How does an antibody grip a small greasy patch surrounded by charges? This site on a calcium-mediated lectin domain-containing protein from Ophiocordycipitaceae sets valine, leucine and methionine side chains among acidic loops, so a binder must cover the former while accommodating the latter. All structures and binding effects here are computed predictions, not measurements.

Target sequence: MPAKVHISANKAIISGASGNFRSATIKANADVLQLVTIRVDETDFRFTGMGEADKIIGSTQLPDSFDKIEVTSEFVDGQKARPSVELRNMGFSSLGAGGKLVIVAENGDDESFDDTIIEFHA

Starting antibody Fv: VH: QVQLVQSGAELKKPGSSVKVSCKASGYNFDYLILNWVKQAPGQGLEWIGRILGLNGDTHYNQDFKDKATLTVDKSTNTAYMELSSLRSEDTAVYYCARRLVSGLTDWGQGTLVTVSS VL: DIQMTQSPSTLSASVGDRVTITCKASENVKKKLSWYQQKPGKAPKLLIYGASNLETGVPSRFSGSGSGTDFTLTISSLQPDDFATYYCGQHYKFRWTFGQGTKVEVK

Co-folded model of the target and the binder:
């Protein structure tokens, strides 16, 4: 019954997670604007920001019930959003009480894989 | 088509304050990362801080945290830098500059602030 | 803060010369280094970014190299328009610091 994460390019699809997560927190470690879209079924939550030391750029409460979450990660260069080079699933730390799922993104500049951090909390 | 246009030169007395403007044209202001840079006469470049057009979030050089206050007005697409408690060492040209992935790509023309008794 | 040291502070050169300016960082800044040109009374202009990438519209006689702590700006054949002051600037760890500048002047 654990959530399943499928990553393709700058997107992550999370399924089987209804009732497992109550909130999401978005953090940044970049000196350019990071853009995150979290689509919960048909509803989009959008976050924009930048900063250092895991700067929180947004958070949201999740509905009690949903079928899937789609995460899209981008960054701004000029007037346009550009896809992050790669997302990684950093794994689940215990999805029971107190567990979280962490997805990270890389813009391609230093391979730190922390330019954007998306945390889903139980 | 895109440009940053700064307010004109200022002559100020010690102890006063000054507010320099930087109007952004042709940008998506919510995507604007605006940096401020000081250049004292005959000197190099010194970063003051940056502000986001999106929400006014700021990050300052520690050396300027008690000197400069950065703000934005989204209704006029204008950023401001206020320098407080002016002293002679604040005499400089002040630039606003747009941050892109490549660096500080677009610069305003500069604003000379002269502090003299 | 990461200190940026440029060499030389002043350089006398003639049109046609190969000009080399160096910039040393006090810590590893990876490739997060840019080079700027400034003429008197003008704002700085970005030339090179990411240590070695030429900004759009910049002549190909300009080039950059380096990574980590040691960086070089090269002008392969100096032109009259290239007499100016050059700055390196780093933006690793979300703060900008600049070298003190190198003035390239007529010999």
């Amino acid at each position: 019954m654990p959530a399943k994460v499928h990553i393709s390019a700058n997107k992550a699809i999370i399924s089987g997670a209804s009732g497992n997560f109550r909130s999401a927190t978005i953090k940044a470690n970049a000196d350019v604007l990071q853009l995150v879209t979290i689509r919960v079924d048909e509803t989009d939550f959008r976050f924009t920001g930048m900063g250092e030391a895991d700067k929180i750029i947004g958070s949201t409460q999740l509905p009690d019930s949903f079928d899937k979450i789609e995460v899209t990660s981008e960054f701004v260069d000029g007037q346009k959003a550009r896809p992050s080079v790669e997302l990684r699933n950093m794994g689940f730390s215990s999805l029971g009480a107190g567990g979280k799922l962490v997805i990270v993104a890389e813009n391609g500049d230093d391979e730190s894989f922390d330019d954007t951090i998306i945390e889903f909390h139980a | 088509q895109v440009q940053l246009v700064q307010s004109g030169a200022e002559l100020k007395k010690p102890g006063s304050s000054v507010k320099v403007s930087c109007k952004a044209s042709g940008y998506n202001f919510d995507y604007l990362i605006l940096n401020w840079v000081k250049q004292a006469p005959g000197q190099g470049l010194e970063w003051i801080g940056r502000i986001l057009g999106l929400n006014g979030d700021t990050h300052y050089n520690q050396d300027f945290k008690d000197k400069a206050t950065l703000t934005v007005d989204k209704s006029t697409n204008t950023a401001y830098m206020e320098l407080s408690s002016l002293r002679s060492e604040d005499t400089a040209v002040y630039y606003c500059a747009r941050r892109l992935v490549s660096g500080l790509t677009d610069w305003g023309q500069g604003t000379l602030v002269t502090v003299s008794s | 803060d990461i200190q940026m040291t440029q060499s030389p502070s002043t350089l006398s050169a003639s049109v046609g010369d190969r000009v080399t300016i160096t910039c040393k960082a006090s810590e590893n800044v990876k490739k997060k280094l840019s080079w700027y040109q400034q003429k008197p009374g003008k704002a700085p202009k970005l030339l090179i970014y990411g240590a070695s990438n030429l900004e759009t519209g910049v002549p190909s006689r300009f080039s950059g190299s380096g990574s980590g702590t040691d960086f070089t700006l090269t002008i392969s054949s100096l032109q009259p328009d290239d007499f100016a002051t050059y700055y390196c600037g780093q933006h690793y760890k979300f703060r900008w610091t600049f070298g003190q500048g190198t003035k390239v002047e007529v010999k």

Numbering runs sequentially along each chain. Antibody residues are marked heavy or light, and all others belong to the target.

## Trial 1: heavy L100F

What would you expect from heavy L100F? Expect much weaker binding. In CDR-H3, the leucine rests against G78, whereas the phenylalanine variant cannot be placed reliably on the target. The ring may be too bulky beside this loop.

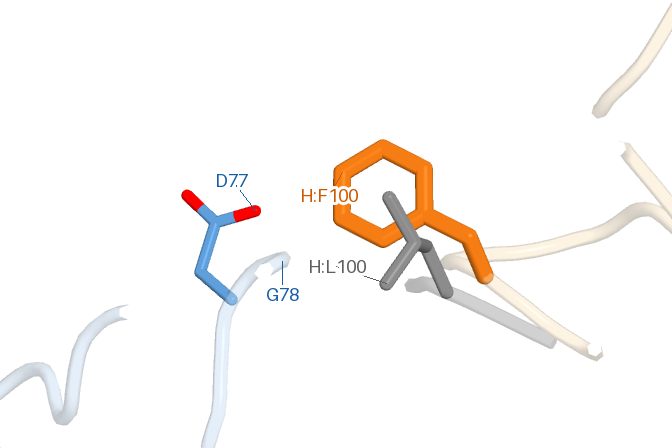
Heavy L100F near target D77 and G78, with the old side chain gray, the new one orange and target residues blue. Here and below, any dashes link polar atoms that lie close in one sampled model; the text counts only contacts that most of the models share.

## Trial 2: heavy D57Y and V101R

Are heavy D57Y and heavy V101R predicted to improve on the running best? No, they are a large step backward. The CDR-H2 aspartate forms a salt bridge with K55, and the CDR-H3 valine nestles against V32, F75 and D77. The variant has no dependable bound model, but losing either the charge pair or the compact nonpolar fit could be costly.

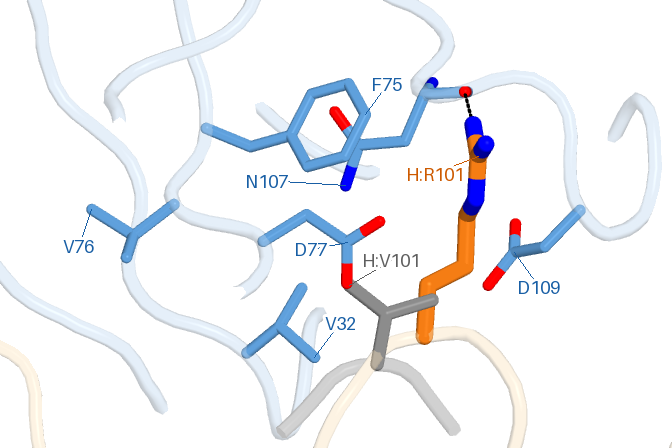
Heavy V101R near target V32, F75 and D77.

## Trial 3: heavy Y27N and D57K

Would you expect heavy Y27N with heavy D57K to help engagement? No, they should hinder it severely. The CDR-H1 tyrosine only grazes Q79, while the lysine puts a positive charge where K55 had a negative partner. Repulsion is plausible, though the changes come together and the new binding geometry is uncertain.

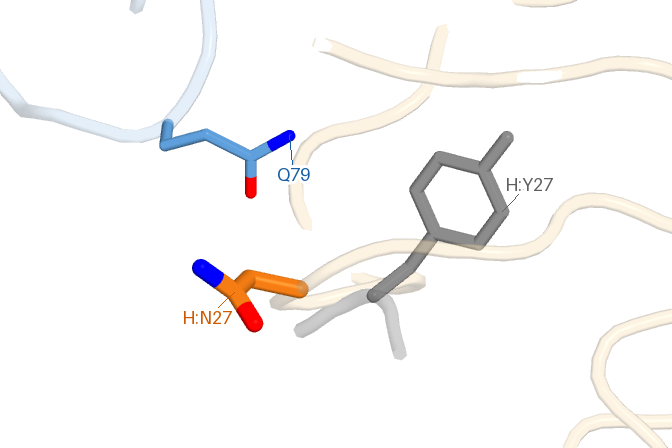
Heavy Y27N near target Q79.

## Trial 4: heavy R99K

What should happen with heavy R99K? Expect stronger binding, probably. The CDR-H3 arginine forms a salt bridge with D31. Lysine keeps it and adds a hydrogen bond to the D31 backbone, suggesting that the shorter side chain fits this loop better. This becomes the running best.

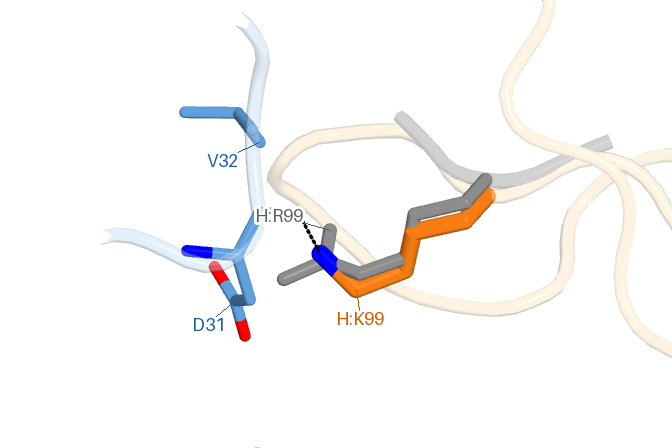
Heavy R99K near target D31 and V32.

## Trial 5: heavy L52T

Is heavy L52T predicted to be an improvement? No, it is roughly equal. Leucine in CDR-H2 covers L33 and M50, while threonine retains only M50. That smaller contact apparently suffices, but the change is not kept.

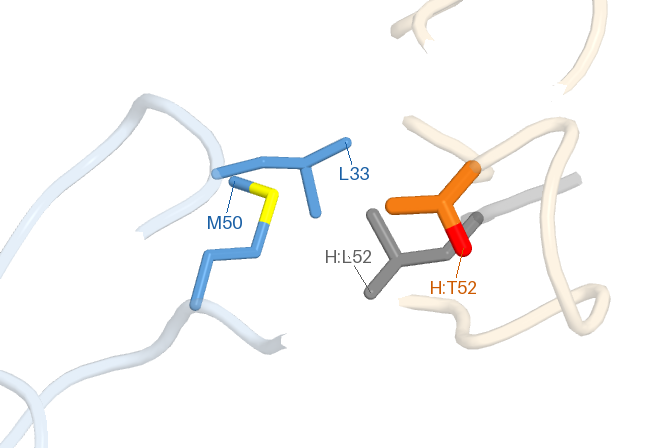
Heavy L52T near target L33 and M50.

## Trial 6: light F94E

Would you expect light F94E to help? Yes, it should, and it is carried forward. The CDR-L3 phenylalanine lies against N29, A30, D31 and E52, while glutamate merely brushes D31, M50, G51 and E52. Less packing and an added acid among acids do not explain the gain.

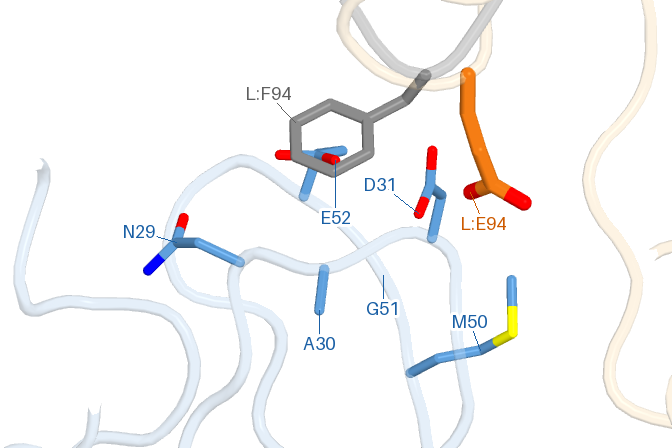
Light F94E near target N29, A30, D31, M50 and E52.

## Trial 7: heavy R98K

What would heavy R98K do? Expect roughly unchanged binding. This CDR-H3 arginine only skims G78, and lysine makes no lasting contact, so there seems little to lose. Arginine stays.

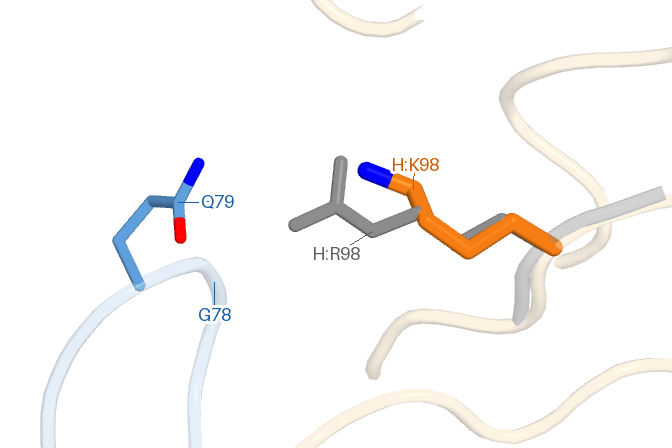
Heavy R98K near target G78 and Q79.

## Trial 8: heavy L100D and T105V

Are heavy L100D and heavy T105V predicted to beat the running best? Yes, they are an improvement, and both are kept. The leucine by now only grazes V32 and G78. Aspartate hydrogen-bonds to the G78 backbone, which may outweigh its closeness to the like-charged D77. Neither residue at heavy 105 steadily touches the target, although an indirect contribution remains possible.

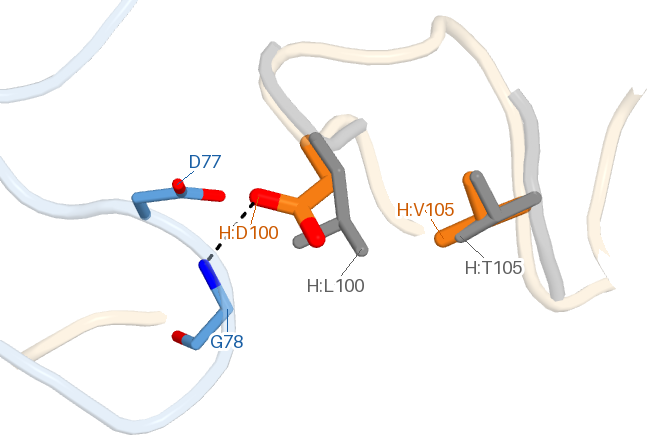
Heavy L100D and heavy T105V, with target D77 and G78.

## Trial 9: light K31N

Should light K31N help the antibody engage? No, predicted engagement seems unaffected. The CDR-L1 lysine has no stable target partner, and asparagine just reaches D109. Light E94 also settles against D31, without evident benefit. The running best stands.

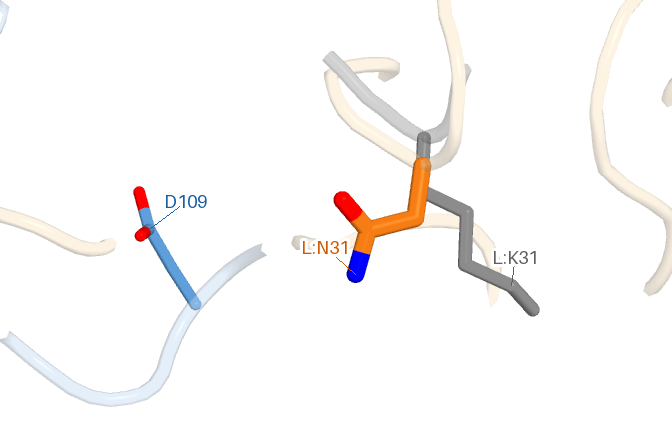
Light K31N near target D109.

## Trial 10: heavy Y31R and K99I

What would you expect from heavy Y31R plus heavy K99I? Expect far weaker binding. The CDR-H1 tyrosine lies across V76, Q79 and K80, while arginine packs only against V76 and hydrogen-bonds to the Q79 backbone. Isoleucine gives up the lysine's salt bridge and hydrogen bond with D31. That loss is a likely cause, though the missing ring could matter too.

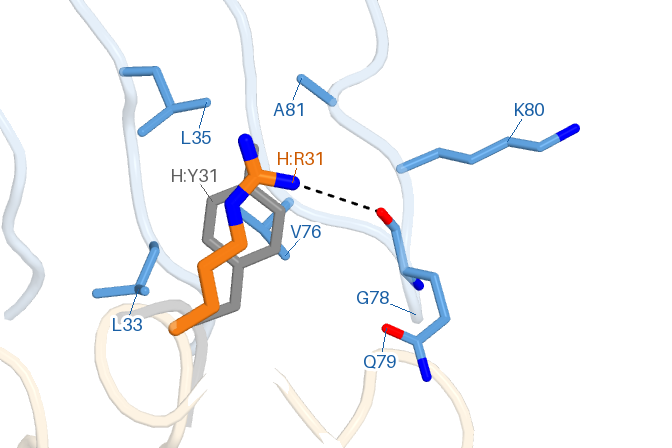
Heavy Y31R near target V76, Q79 and K80.

## Trial 11: heavy Y31L and R50K

Is heavy Y31L with heavy R50K a predicted improvement? No, it is a step backward. Leucine keeps V76 and Q79 and adds a backbone hydrogen bond to Q79, but loses K80. In CDR-H2, lysine touches M50 as arginine does. Heavy D100 gains contact with D77, and light E94 with G51 and E52, so the contacts give no clear reason for the decline.

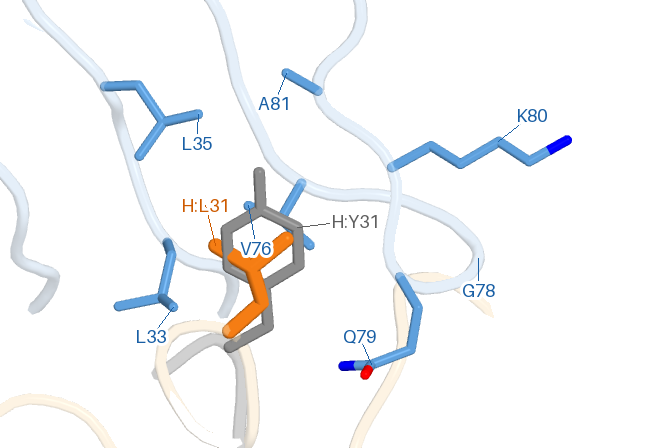
Heavy Y31L near target V76, Q79 and K80.

## Trial 12: heavy L52S and N55V

Would you expect heavy L52S and heavy N55V to help? No, they should greatly hinder engagement. Serine trades leucine's packing against L33 and M50 for a faint touch on L33, and valine loses asparagine's slight contact with T48. Light E94 gains contact with D31. Since the tolerated threonine at heavy 52 still covers M50, uncovering it may be the problem, but heavy N55V could share the blame.

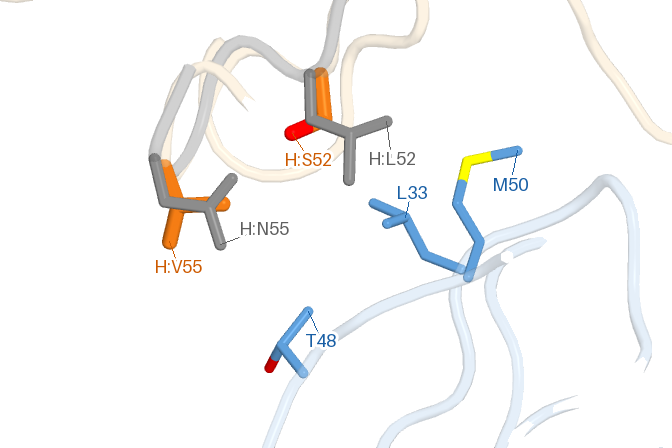
Heavy L52S and heavy N55V near target L33, T48 and M50.

## Trial 13: heavy Y31L and L52I

What should follow from heavy Y31L paired with heavy L52I? Expect about the same binding. Isoleucine preserves the packing against L33 and M50. Leucine at heavy 31 again loses K80 and gains the backbone bond to Q79, but now also reaches L33, perhaps in compensation. Neither change is kept.

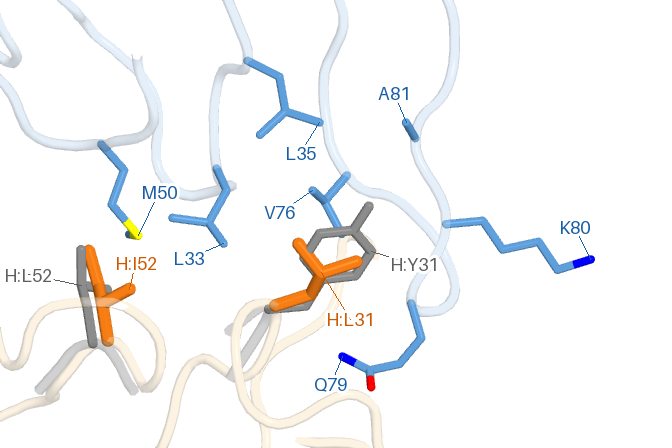
Heavy Y31L and heavy L52I near target L33, M50, V76 and Q79.

## Trial 14: heavy N28D and light H91D

Are heavy N28D and light H91D predicted to improve matters? No, they are a setback. In CDR-H1, a glancing contact with Q79 becomes a backbone hydrogen bond. In CDR-L3, however, histidine's hydrogen bond to D31 gives way to an acid facing an acid, and light K32 loses its salt bridge to D109. These costs plausibly dominate.

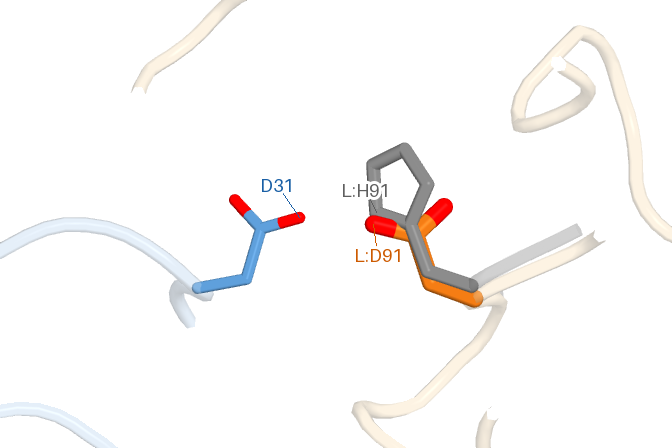
Light H91D near target D31.

## Trial 15: heavy Y31W and light A51I

Would you expect heavy Y31W with light A51I to help? Yes, they should, and both are kept. Tryptophan retains tyrosine's contacts with V76, Q79 and K80 and extends to L33 and A81. Light 51, in CDR-L2, makes no sustained contact before or after. The broader ring is the likelier explanation, though it is not tested alone.

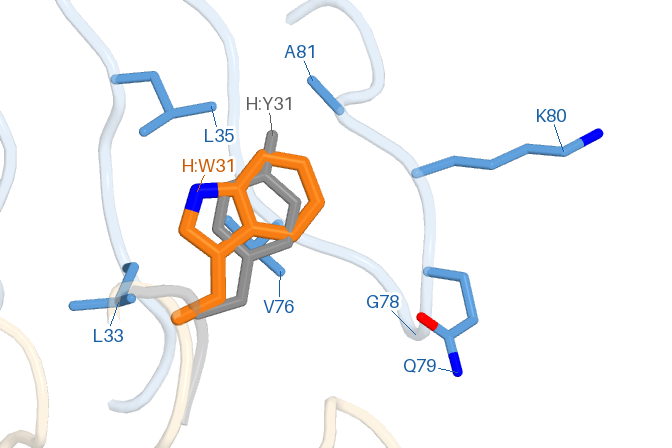
Heavy Y31W near target L33, V76, Q79, K80 and A81.

## The resulting design

The best design carries heavy Y31W, R99K, L100D and T105V, with light A51I and F94E. It is predicted to bind far better than the start, and its interface is modelled with confidence.

Final sequence: VH: QVQLVQSGAELKKPGSSVKVSCKASGYNFDWLILNWVKQAPGQGLEWIGRILGLNGDTHYNQDFKDKATLTVDKSTNTAYMELSSLRSEDTAVYYCARKDVSGLVDWGQGTLVTVSS VL: DIQMTQSPSTLSASVGDRVTITCKASENVKKKLSWYQQKPGKAPKLLIYGISNLETGVPSRFSGSGSGTDFTLTISSLQPDDFATYYCGQHYKERWTFGQGTKVEVK

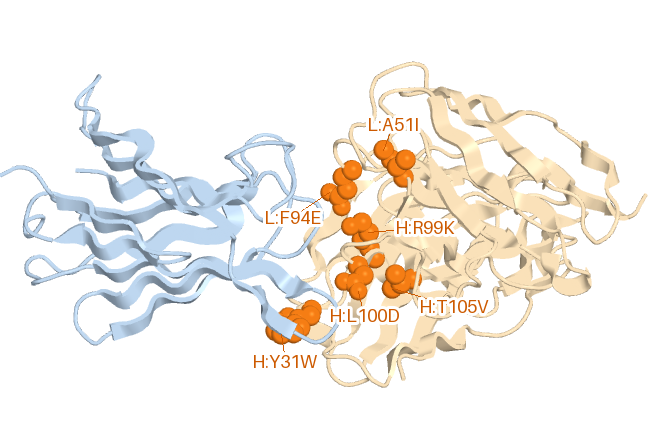
The final complex, with the target pale blue, the antibody pale orange and side chains that differ from the start as orange spheres.

## What this target wants

The predictions favor nonpolar cover for V32, L33, M50 and V76. That means a broad aromatic ring at heavy 31, a side chain at heavy 52 large enough to reach M50, and the retained heavy I33 and heavy V101.

Around that patch, they favor lysine at heavy 99 and histidine at light 91 facing D31, with light K32 pairing with D31 and D109, and heavy D57 with K55. Aspartate at heavy 100, tested only alongside heavy T105V, and glutamate at light 94 are also favored, so nearby acids do not rule out an acidic side chain.

They argue against phenylalanine at heavy 100. Judging from paired changes, they also disfavor arginine at heavy 101, uncovering M50, and removing the partners of D31 and K55 or replacing them with like charges.